The target is a GyrI-like domain-containing protein from Gemmatimonas sp.: MTDPRFEPCSAMLLAGIRCHHDLQAAPQQVPAQWEAFHATPLRQTQAVTYGVTCSFDAATQRLEYMCAVEVSSFDEVPEGTGRLRVPDMLCAVFPHVGPPHDIPATWGRAMHWLASNGRWEDAHMPNFERYDERMQCEIWLPVRESRVQG

The starting design is a 74-residue minibinder: MSDSIETFEKFLSEFFSPDDELYRKVLKAYQEVTKEYLEKESSGNWDDDEDFYYAAASVALFLALLKALQRRKQ

Structure prediction before any mutation:
């Protein structure tokens, strides 16, 4: 396992399309959500986009996912626009190498690292994929130092 | 793309029992999504957009497992 890089993530204001999906419908709805987001004027304001895992409710099996760009103020976004305030976080960052269809494997490596590293644990904050202007993906996983070493 | 299923199964087997209901549901859905996109590829209906959409569909499924695992650690 290759150790991730660690990055402080300054607080961000994110705006875009923020939706709940039933787990069974998510494989069709999340791609459609991205397609709809790419068609918005808001998407055109930034080169970098974010796919944010806002929550998952295991009892109802509902995923809350957001396709977003960073904004400087929520005053500048149209009413009805999805919004999320991301706090200051420390993130373990996993760059994805290879074609987009292998991104789930990169998530798998991140999960395995989180479980096995011994020093860092999940910070229970929004995790996200970060897509640059060329659609290259990084996985940003919020972490904090474990209270129990090893 | 079927190599991705095997890779993910290998990583996830450390965290989920084969009897775990959420894990089985997600794995079945991922297999179904993968089959759908393999059919598109074999029929010549594959490009960079379709690759991203398969990634998005697949990631959505595995985010459920990630969050369930994180919650079990609380």
């Amino acid at each position: 396992m290759t150790d991730p890089r660690f990055e402080p993530c300054s607080a961000m204001l994110l705006a875009g399309i923020r939706c709940h999906h039933d787990l069974q419908a998510a494989p069709q709805q999340v791609p459609a959500q991205w397609e709809a987001f790419h068609a918005t004027p808001l998407r055109q304001t930034q080169a970098v986009t974010y796919g944010v895992t806002c929550s998952f409710d295991a009892a109802t099996q509902r995923l809350e996912y957001m396709c977003a760009v960073e904004v400087s103020s929520f005053d500048e976004v149209p009413e009805g626009t999805g919004r999320l305030r991301v706090p200051d976080m420390l993130c373990a960052v996993f760059p994805h190498v290879g074609p987009p269809h292998d991104i789930p494997a990169t998530w798998g490596r991140a999960m395995h690292w989180l479980a096995s590293n011994g020093r860092w644990e999940d910070a229970h904050m929004p995790n996200f994929e970060r897509y640059d202007e060329r659609m290259q993906c990084e996985i940003w996983l919020p972490v904090r130092e474990s209270r129990v070493q090893g | 793309m079927s190599d991705s299923i095997e890779t993910f199964e290998k990583f996830l087997s450390e965290f989920f029992s084969p009897d775990d209901e959420l894990y089985r549901k997600v794995l079945k859905a991922y297999q179904e999504v993968t089959k759908e996109y393999l059919e598109k590829e074999s029929s010549g209906n594959w490009d960079d957009d379709e690759d991203f959409y398969y990634a998005a569909a697949s990631v959505a499924l595995f985010l459920a497992l990630l969050k369930a695992l994180q919650r079990r650690k609380q």

The binder lays its third helix across a largely hydrophobic site, with target P27, V30 and P31 along one side and target P100, I103, P104 and W107 along the other. The helix begins beside target H101 and ends near target D122 and N127, while helices 1 and 2 add flanking contacts.

Every structure and outcome here comes from computation, with nothing measured at the bench. Each variant is built from and compared with the template, the best design so far.

## Position 62

Problem: Does changing F to Y at position 62 compromise binding relative to the template?

Solution: No, predicted binding is about equal. In helix 3, binder F62 only grazes target P104, whereas tyrosine rests against target P104, W107 and G108. Losses elsewhere, including binder L22's contact with target F56, may offset this gain. The template keeps phenylalanine.

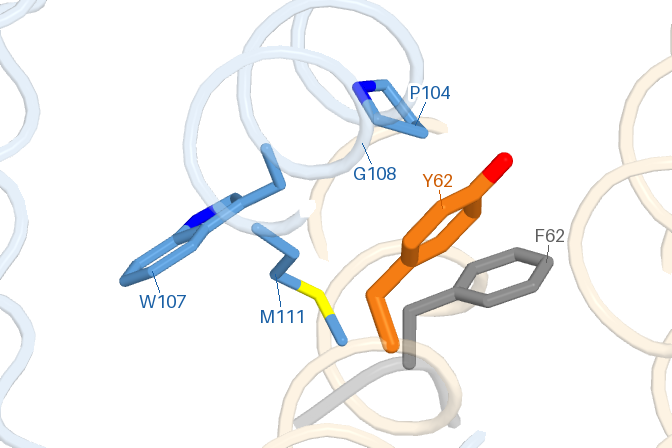
F to Y at position 62, with the old side chain gray, the new one orange, and target P104, W107, G108 and M111 blue. Each close-up shows one of several predicted models, with close polar atoms joined by dashes; the text goes by what most predictions agree on, which may be fewer bonds.

## Position 55

Problem: Which binds more tightly, the template or the variant with A to V at position 55?

Solution: The template is predicted to. Alanine in helix 3 touches target P100, and valine also reaches target I103. However, binder D51 loses both hydrogen bonds to target H101, suggesting that the extra bulk displaces this end of the helix.

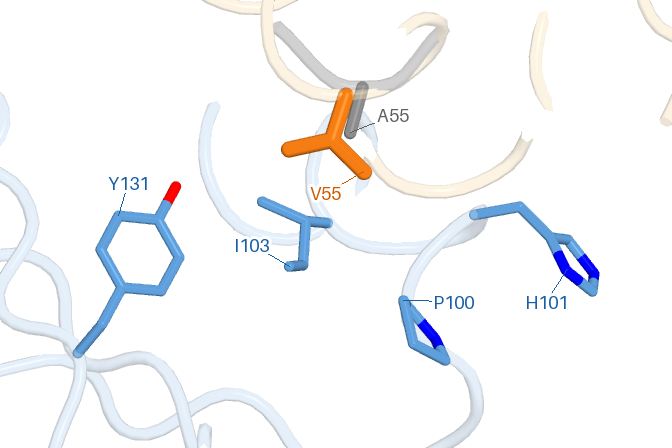
A to V at position 55, beside target P100, H101, I103 and Y131.

## Positions 15, 25 and 69

Problem: Is it true, as a colleague thinks, that combining F to L at position 15, K to A at 25 and L to K at 69 weakens binding?

Solution: Yes, predicted binding is far weaker, and the binder cannot be placed reliably. In the template, F15 touches target H112 and A115, K25 hydrogen-bonds to target Q61, and L69 brushes target M111. Any of the three changes could be responsible.

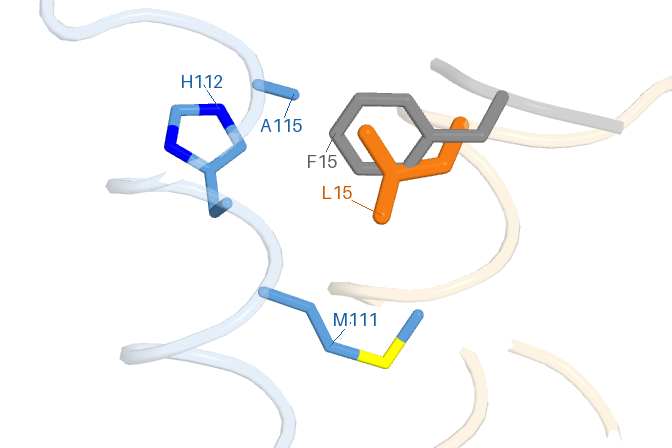
F to L at position 15, with target M111, H112 and A115.

## Positions 11, 53 and 70

Problem: Do F to T at position 11, Y to R at 53 and Q to R at 70 improve recognition of the target?

Solution: Yes, modelled recognition improves, and this variant becomes the template. Binder R53 forms a salt bridge with target E35, which tyrosine simply touches. Binder R70 replaces a hydrogen bond to target D122 with a salt bridge and also bonds to target N127. The smaller binder T11 keeps target G108 but loses H112. Pairing the charges plausibly helps, though no change is tested alone.

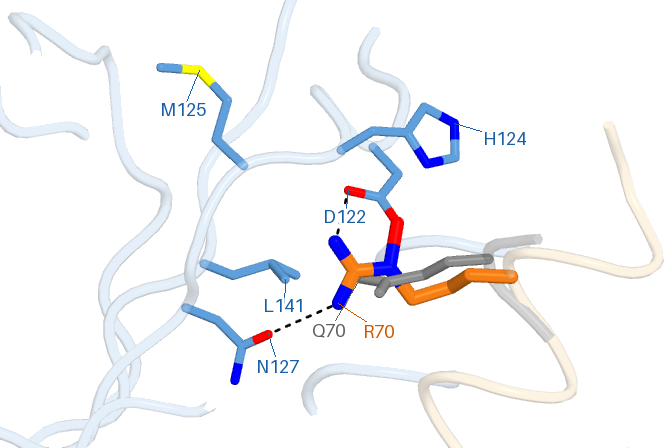
Q to R at position 70, among target D122, H124, M125 and N127.

## Position 54

Problem: Does Y to E at position 54 compromise binding?

Solution: Yes, severely, according to the prediction. Both side chains lie against target H101, while binder M1 loses that histidine and binder L63 loses target Y65. These small differences hardly explain so large a drop, although an aromatic ring may cover histidine better than a carboxylate does.

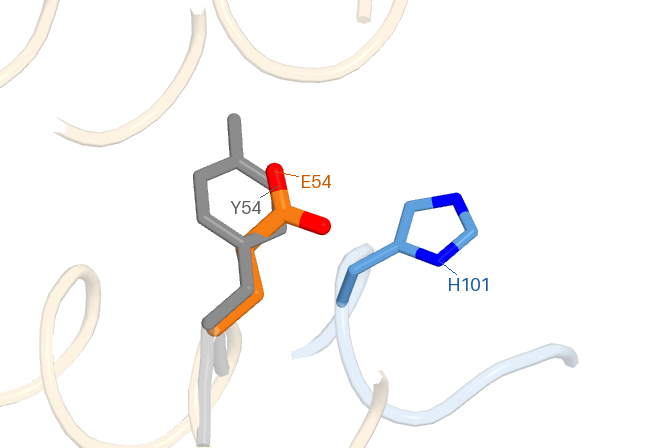
Y to E at position 54, next to target H101.

## Positions 14, 62 and 64

Problem: Compare the template with a variant carrying E to L at position 14, F to R at 62 and A to V at 64. Which binds more tightly?

Solution: The template has the better computed binding. Binder L14 cannot make glutamate's hydrogen bond to target H112. The template's F62 now covers target W107, G108 and M111; arginine keeps only W107 of these and bonds to the backbone of target P104. Binder V64 touches target L23 as well as F56. The individual effects cannot be separated.

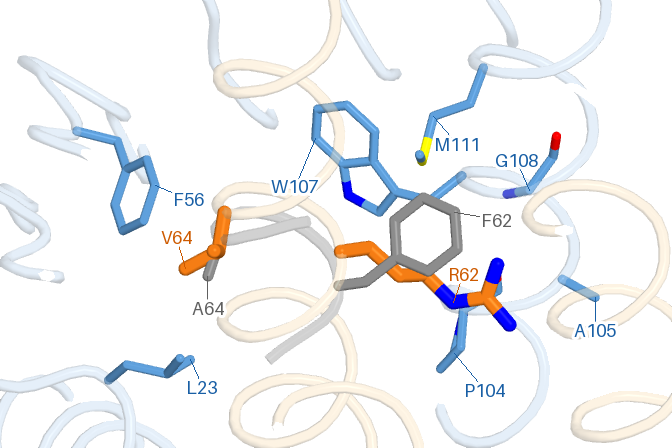
F to R at position 62 and A to V at 64, with target L23, F56, P104 and W107.

## Position 61

Problem: A colleague expects L to A at position 61 to weaken binding. Do you agree?

Solution: Yes, the predicted loss is large, and no dependable binding arrangement emerges. Binder L61, midway along helix 3, rests on target P27. Alanine is probably too short to preserve that hydrophobic contact.

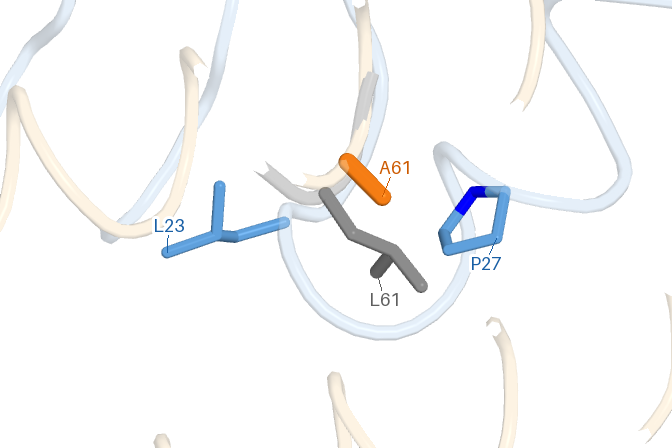
L to A at position 61, with target L23 and P27.

## Position 67

Problem: Does K to Q at position 67 confer improved recognition?

Solution: Yes, predicted recognition improves, and the change joins the template. Like lysine, glutamine touches target T53 and F56 and hydrogen-bonds to target N127. One turn along helix 3, binder R70 gains a bond to the backbone of target M125. A neutral amide may be easier to bury here than a positive charge.

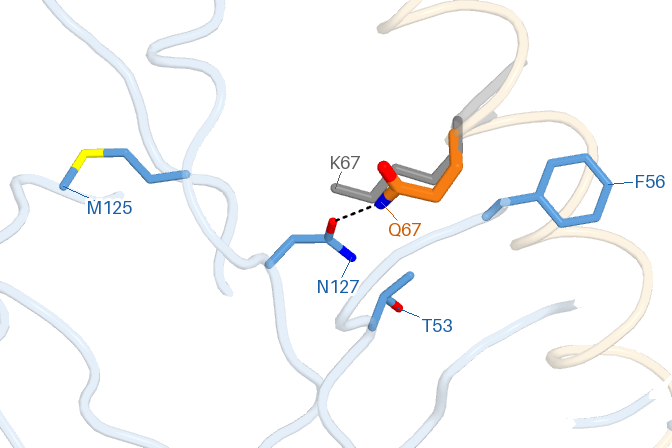
K to Q at position 67, among target T53, F56, M125 and N127.

## Positions 14, 60 and 68

Problem: Do E to A at position 14, A to R at 60 and A to F at 68 compromise binding?

Solution: Yes, modelled binding falls sharply, leaving the binder's placement uncertain. In the template, E14 bonds to target H112, A60 fits against target A26 and V30, and A68 meets target F56. Crowding at either alanine site is plausible, but so is a cost from the missing hydrogen bond.

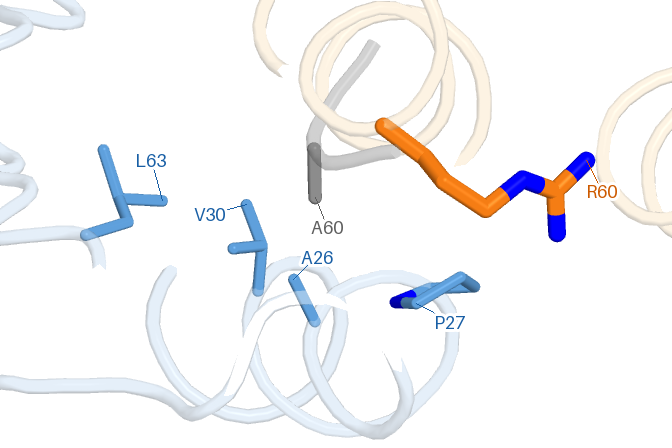
A to R at position 60, with target A26, P27, V30 and L63.

## Position 51

Problem: Which holds the target more tightly, the variant with D to N at position 51 or the template?

Solution: The prediction favors the template. Asparagine retains aspartate's packing against target P100 and H101 and both hydrogen bonds to that histidine; only binder M1's contact with it disappears. The contacts explain little, so the negative charge itself may matter.

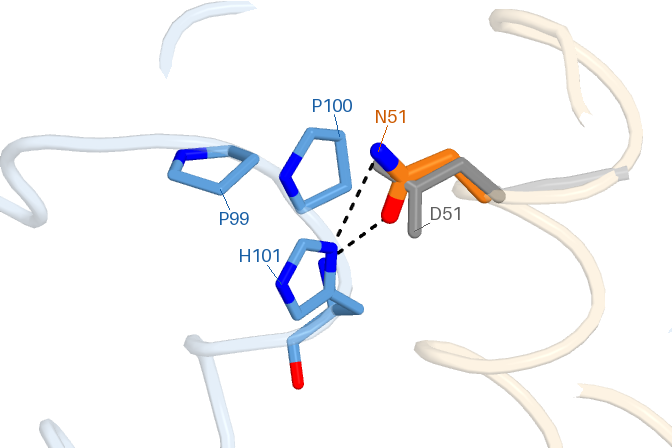
D to N at position 51, beside target P99, P100 and H101.

## Positions 14, 55 and 67

Problem: Is a colleague justified in expecting poorer binding from E to T at position 14, A to I at 55 and Q to N at 67?

Solution: Yes, computed binding is much poorer. Binder T14 loses the hydrogen bond to target H112, and the shorter binder N67 no longer reaches target T53 or N127. Binder I55 adds target I103, but binder D51 loses both bonds to target H101. That echoes the valine variant, although all three changes may contribute.

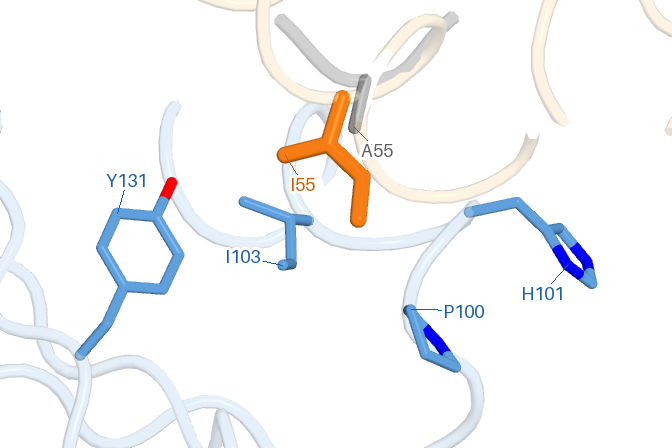
A to I at position 55, with target P100, H101, I103 and Y131.

## Position 26

Problem: Does V to F at position 26 improve recognition?

Solution: No, predicted recognition worsens greatly. Either residue in helix 2 touches target L23, but with phenylalanine, binder L22 loses target F56, binder K25 stops packing against target Q61, and binder Q67 loses its bond to target N127. The ring may wedge its neighbors away.

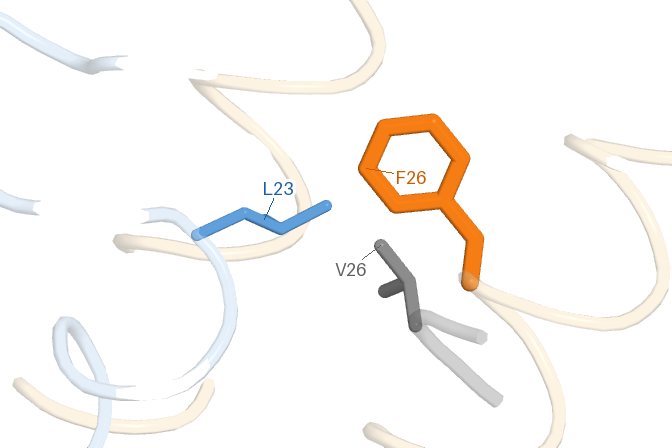
V to F at position 26, next to target L23.

## Position 55 again

Problem: Does A to F at position 55 compromise binding?

Solution: Yes, the modelled penalty is large. The ring reaches beyond target P100 to I103 and Y131, but binder F52 loses that tyrosine and binder D51 loses its bond to the backbone of target H101. Every larger residue tried here disrupts this bond, suggesting that space is tight.

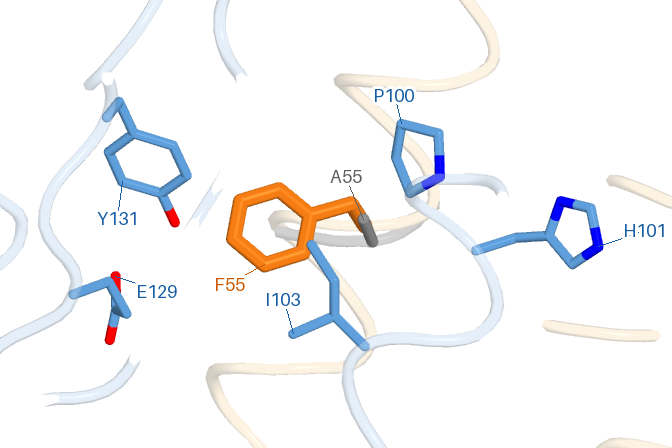
A to F at position 55, among target P100, H101, I103 and Y131.

## Positions 25, 59 and 70

Problem: Set the template beside a variant with K to I at position 25, V to I at 59 and R to Y at 70. Which binds more tightly?

Solution: The template does, by a wide predicted margin. The binder shifts, and its I25 loses lysine's bond to target Q61. Binder I59 leaves target I103 and P104, while binder Y70 keeps none of arginine's links to target D122, M125 and N127. With the whole binder moving, no single cause stands out.

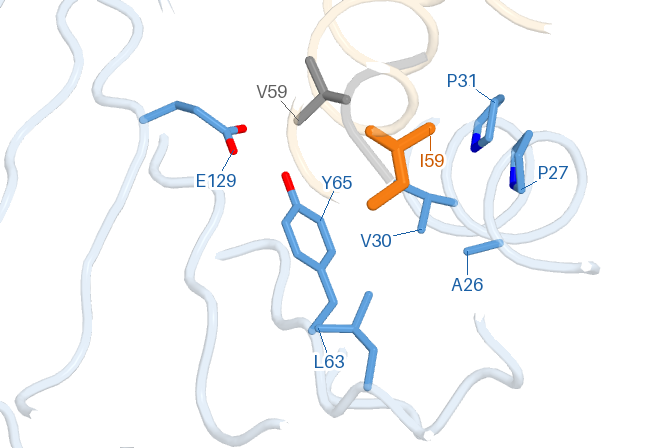
V to I at position 59, with target P27, V30, L63 and Y65.

## Positions 15, 54 and 60

Problem: A colleague suspects that F to M at position 15, Y to R at 54 and A to D at 60 weaken binding. What is your opinion?

Solution: The prediction agrees: binding is far weaker, with no trustworthy placement. The template's F15 touches target M111, its Y54 target H101, and its A60 target A26 and V30. Burying aspartate against that nonpolar pair is probably costly, but this variant does not isolate the effect.

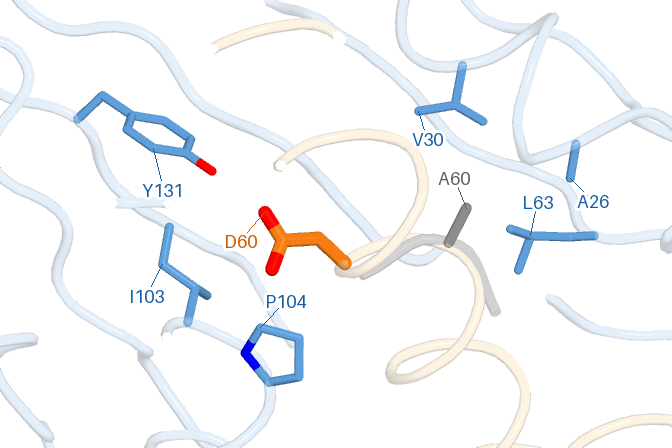
A to D at position 60, with the variant laid onto the template's pose, near target A26, V30, L63 and I103.

## Position 51 again

Problem: Does D to W at position 51 confer better recognition?

Solution: No, computed recognition is far worse. Tryptophan lies against target P99 and P100 but gives up both of aspartate's hydrogen bonds to target H101. Nonpolar contact appears to be a poor substitute for that polar anchor.

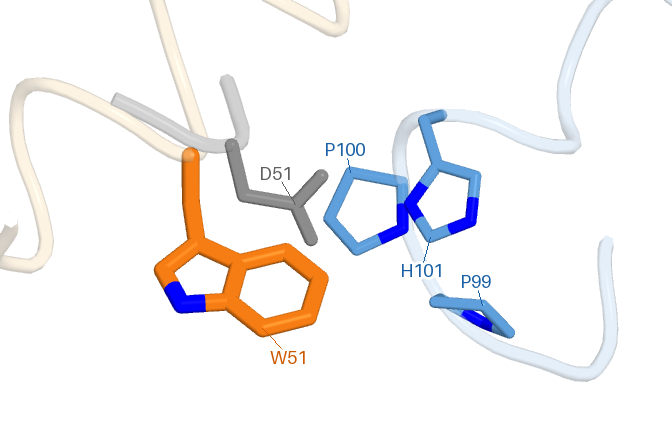
D to W at position 51, beside target P99, P100 and H101.

## Positions 22, 29 and 66

Problem: Do L to F at position 22, A to L at 29 and L to F at 66 compromise binding?

Solution: No, predicted binding improves, and all three are kept. In helix 2, binder F22 retains target F56 and adds L23 and Q61, while binder L29 reaches target L23 and Q24, where alanine makes no steady contact. In helix 3, binder F66 retains target W107 and M111 and adds L141. Broader hydrophobic coverage probably helps, though the credit belongs to the set.

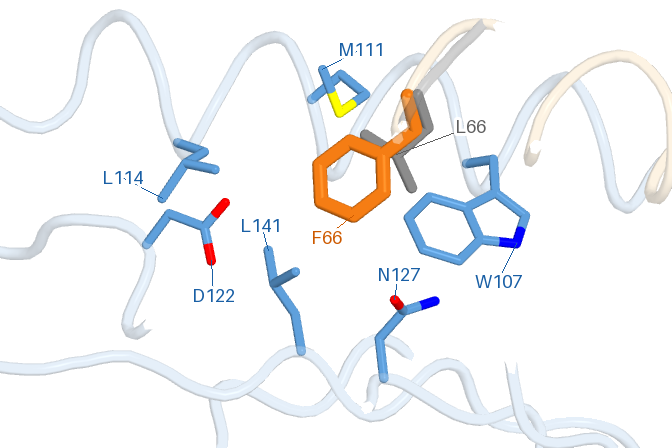
L to F at position 66, among target W107, M111, L114 and L141.

## What the target wants

The best design overall, predicted to bind far better than the start, is: MSDSIETFEKTLSEFFSPDDEFYRKVLKLYQEVTKEYLEKESSGNWDDDEDFRYAAASVALFLALFQALRRRKQ

It carries seven changes, giving the binder T11, F22, L29, R53, F66, Q67 and R70.

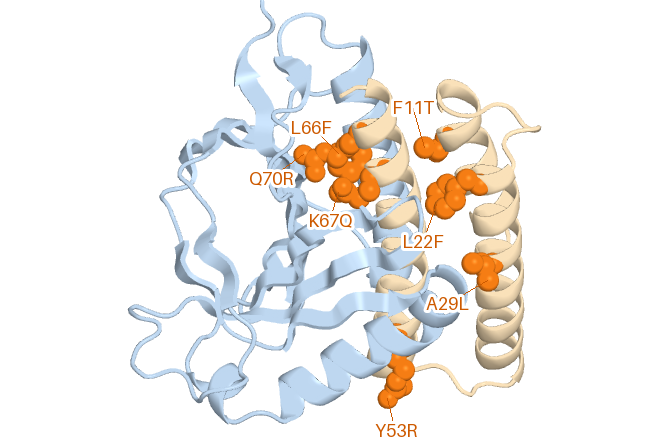
The whole final complex, with the target pale blue, the binder pale orange, and side chains that differ from the start as orange spheres.

The predictions favor a hydrophobic face on binder helix 3, with leucine at 61 against target P27, tyrosine at 54 against target H101, and aromatic rings at 62 and 66 beside target W107. Position 62 accepts phenylalanine or tyrosine. On helix 2, binder F22, V26 and L29 gather around target L23.

They also favor polar anchors around that face: binder D51 for target H101, a neutral Q67 for target N127, and arginines at 53 and 70 for target E35 and D122. Support for the arginines, like that for binder F22, L29 and F66, comes only from combined changes.

The predictions argue against enlarging binder A55 or V26, shortening L61, replacing D51, or putting glutamate at 54. Charge at binder position 60 also looks unfavorable, though it is never tested alone. Added bulk seems to pay where it reaches uncovered target surface, and to cost where it disturbs an existing anchor.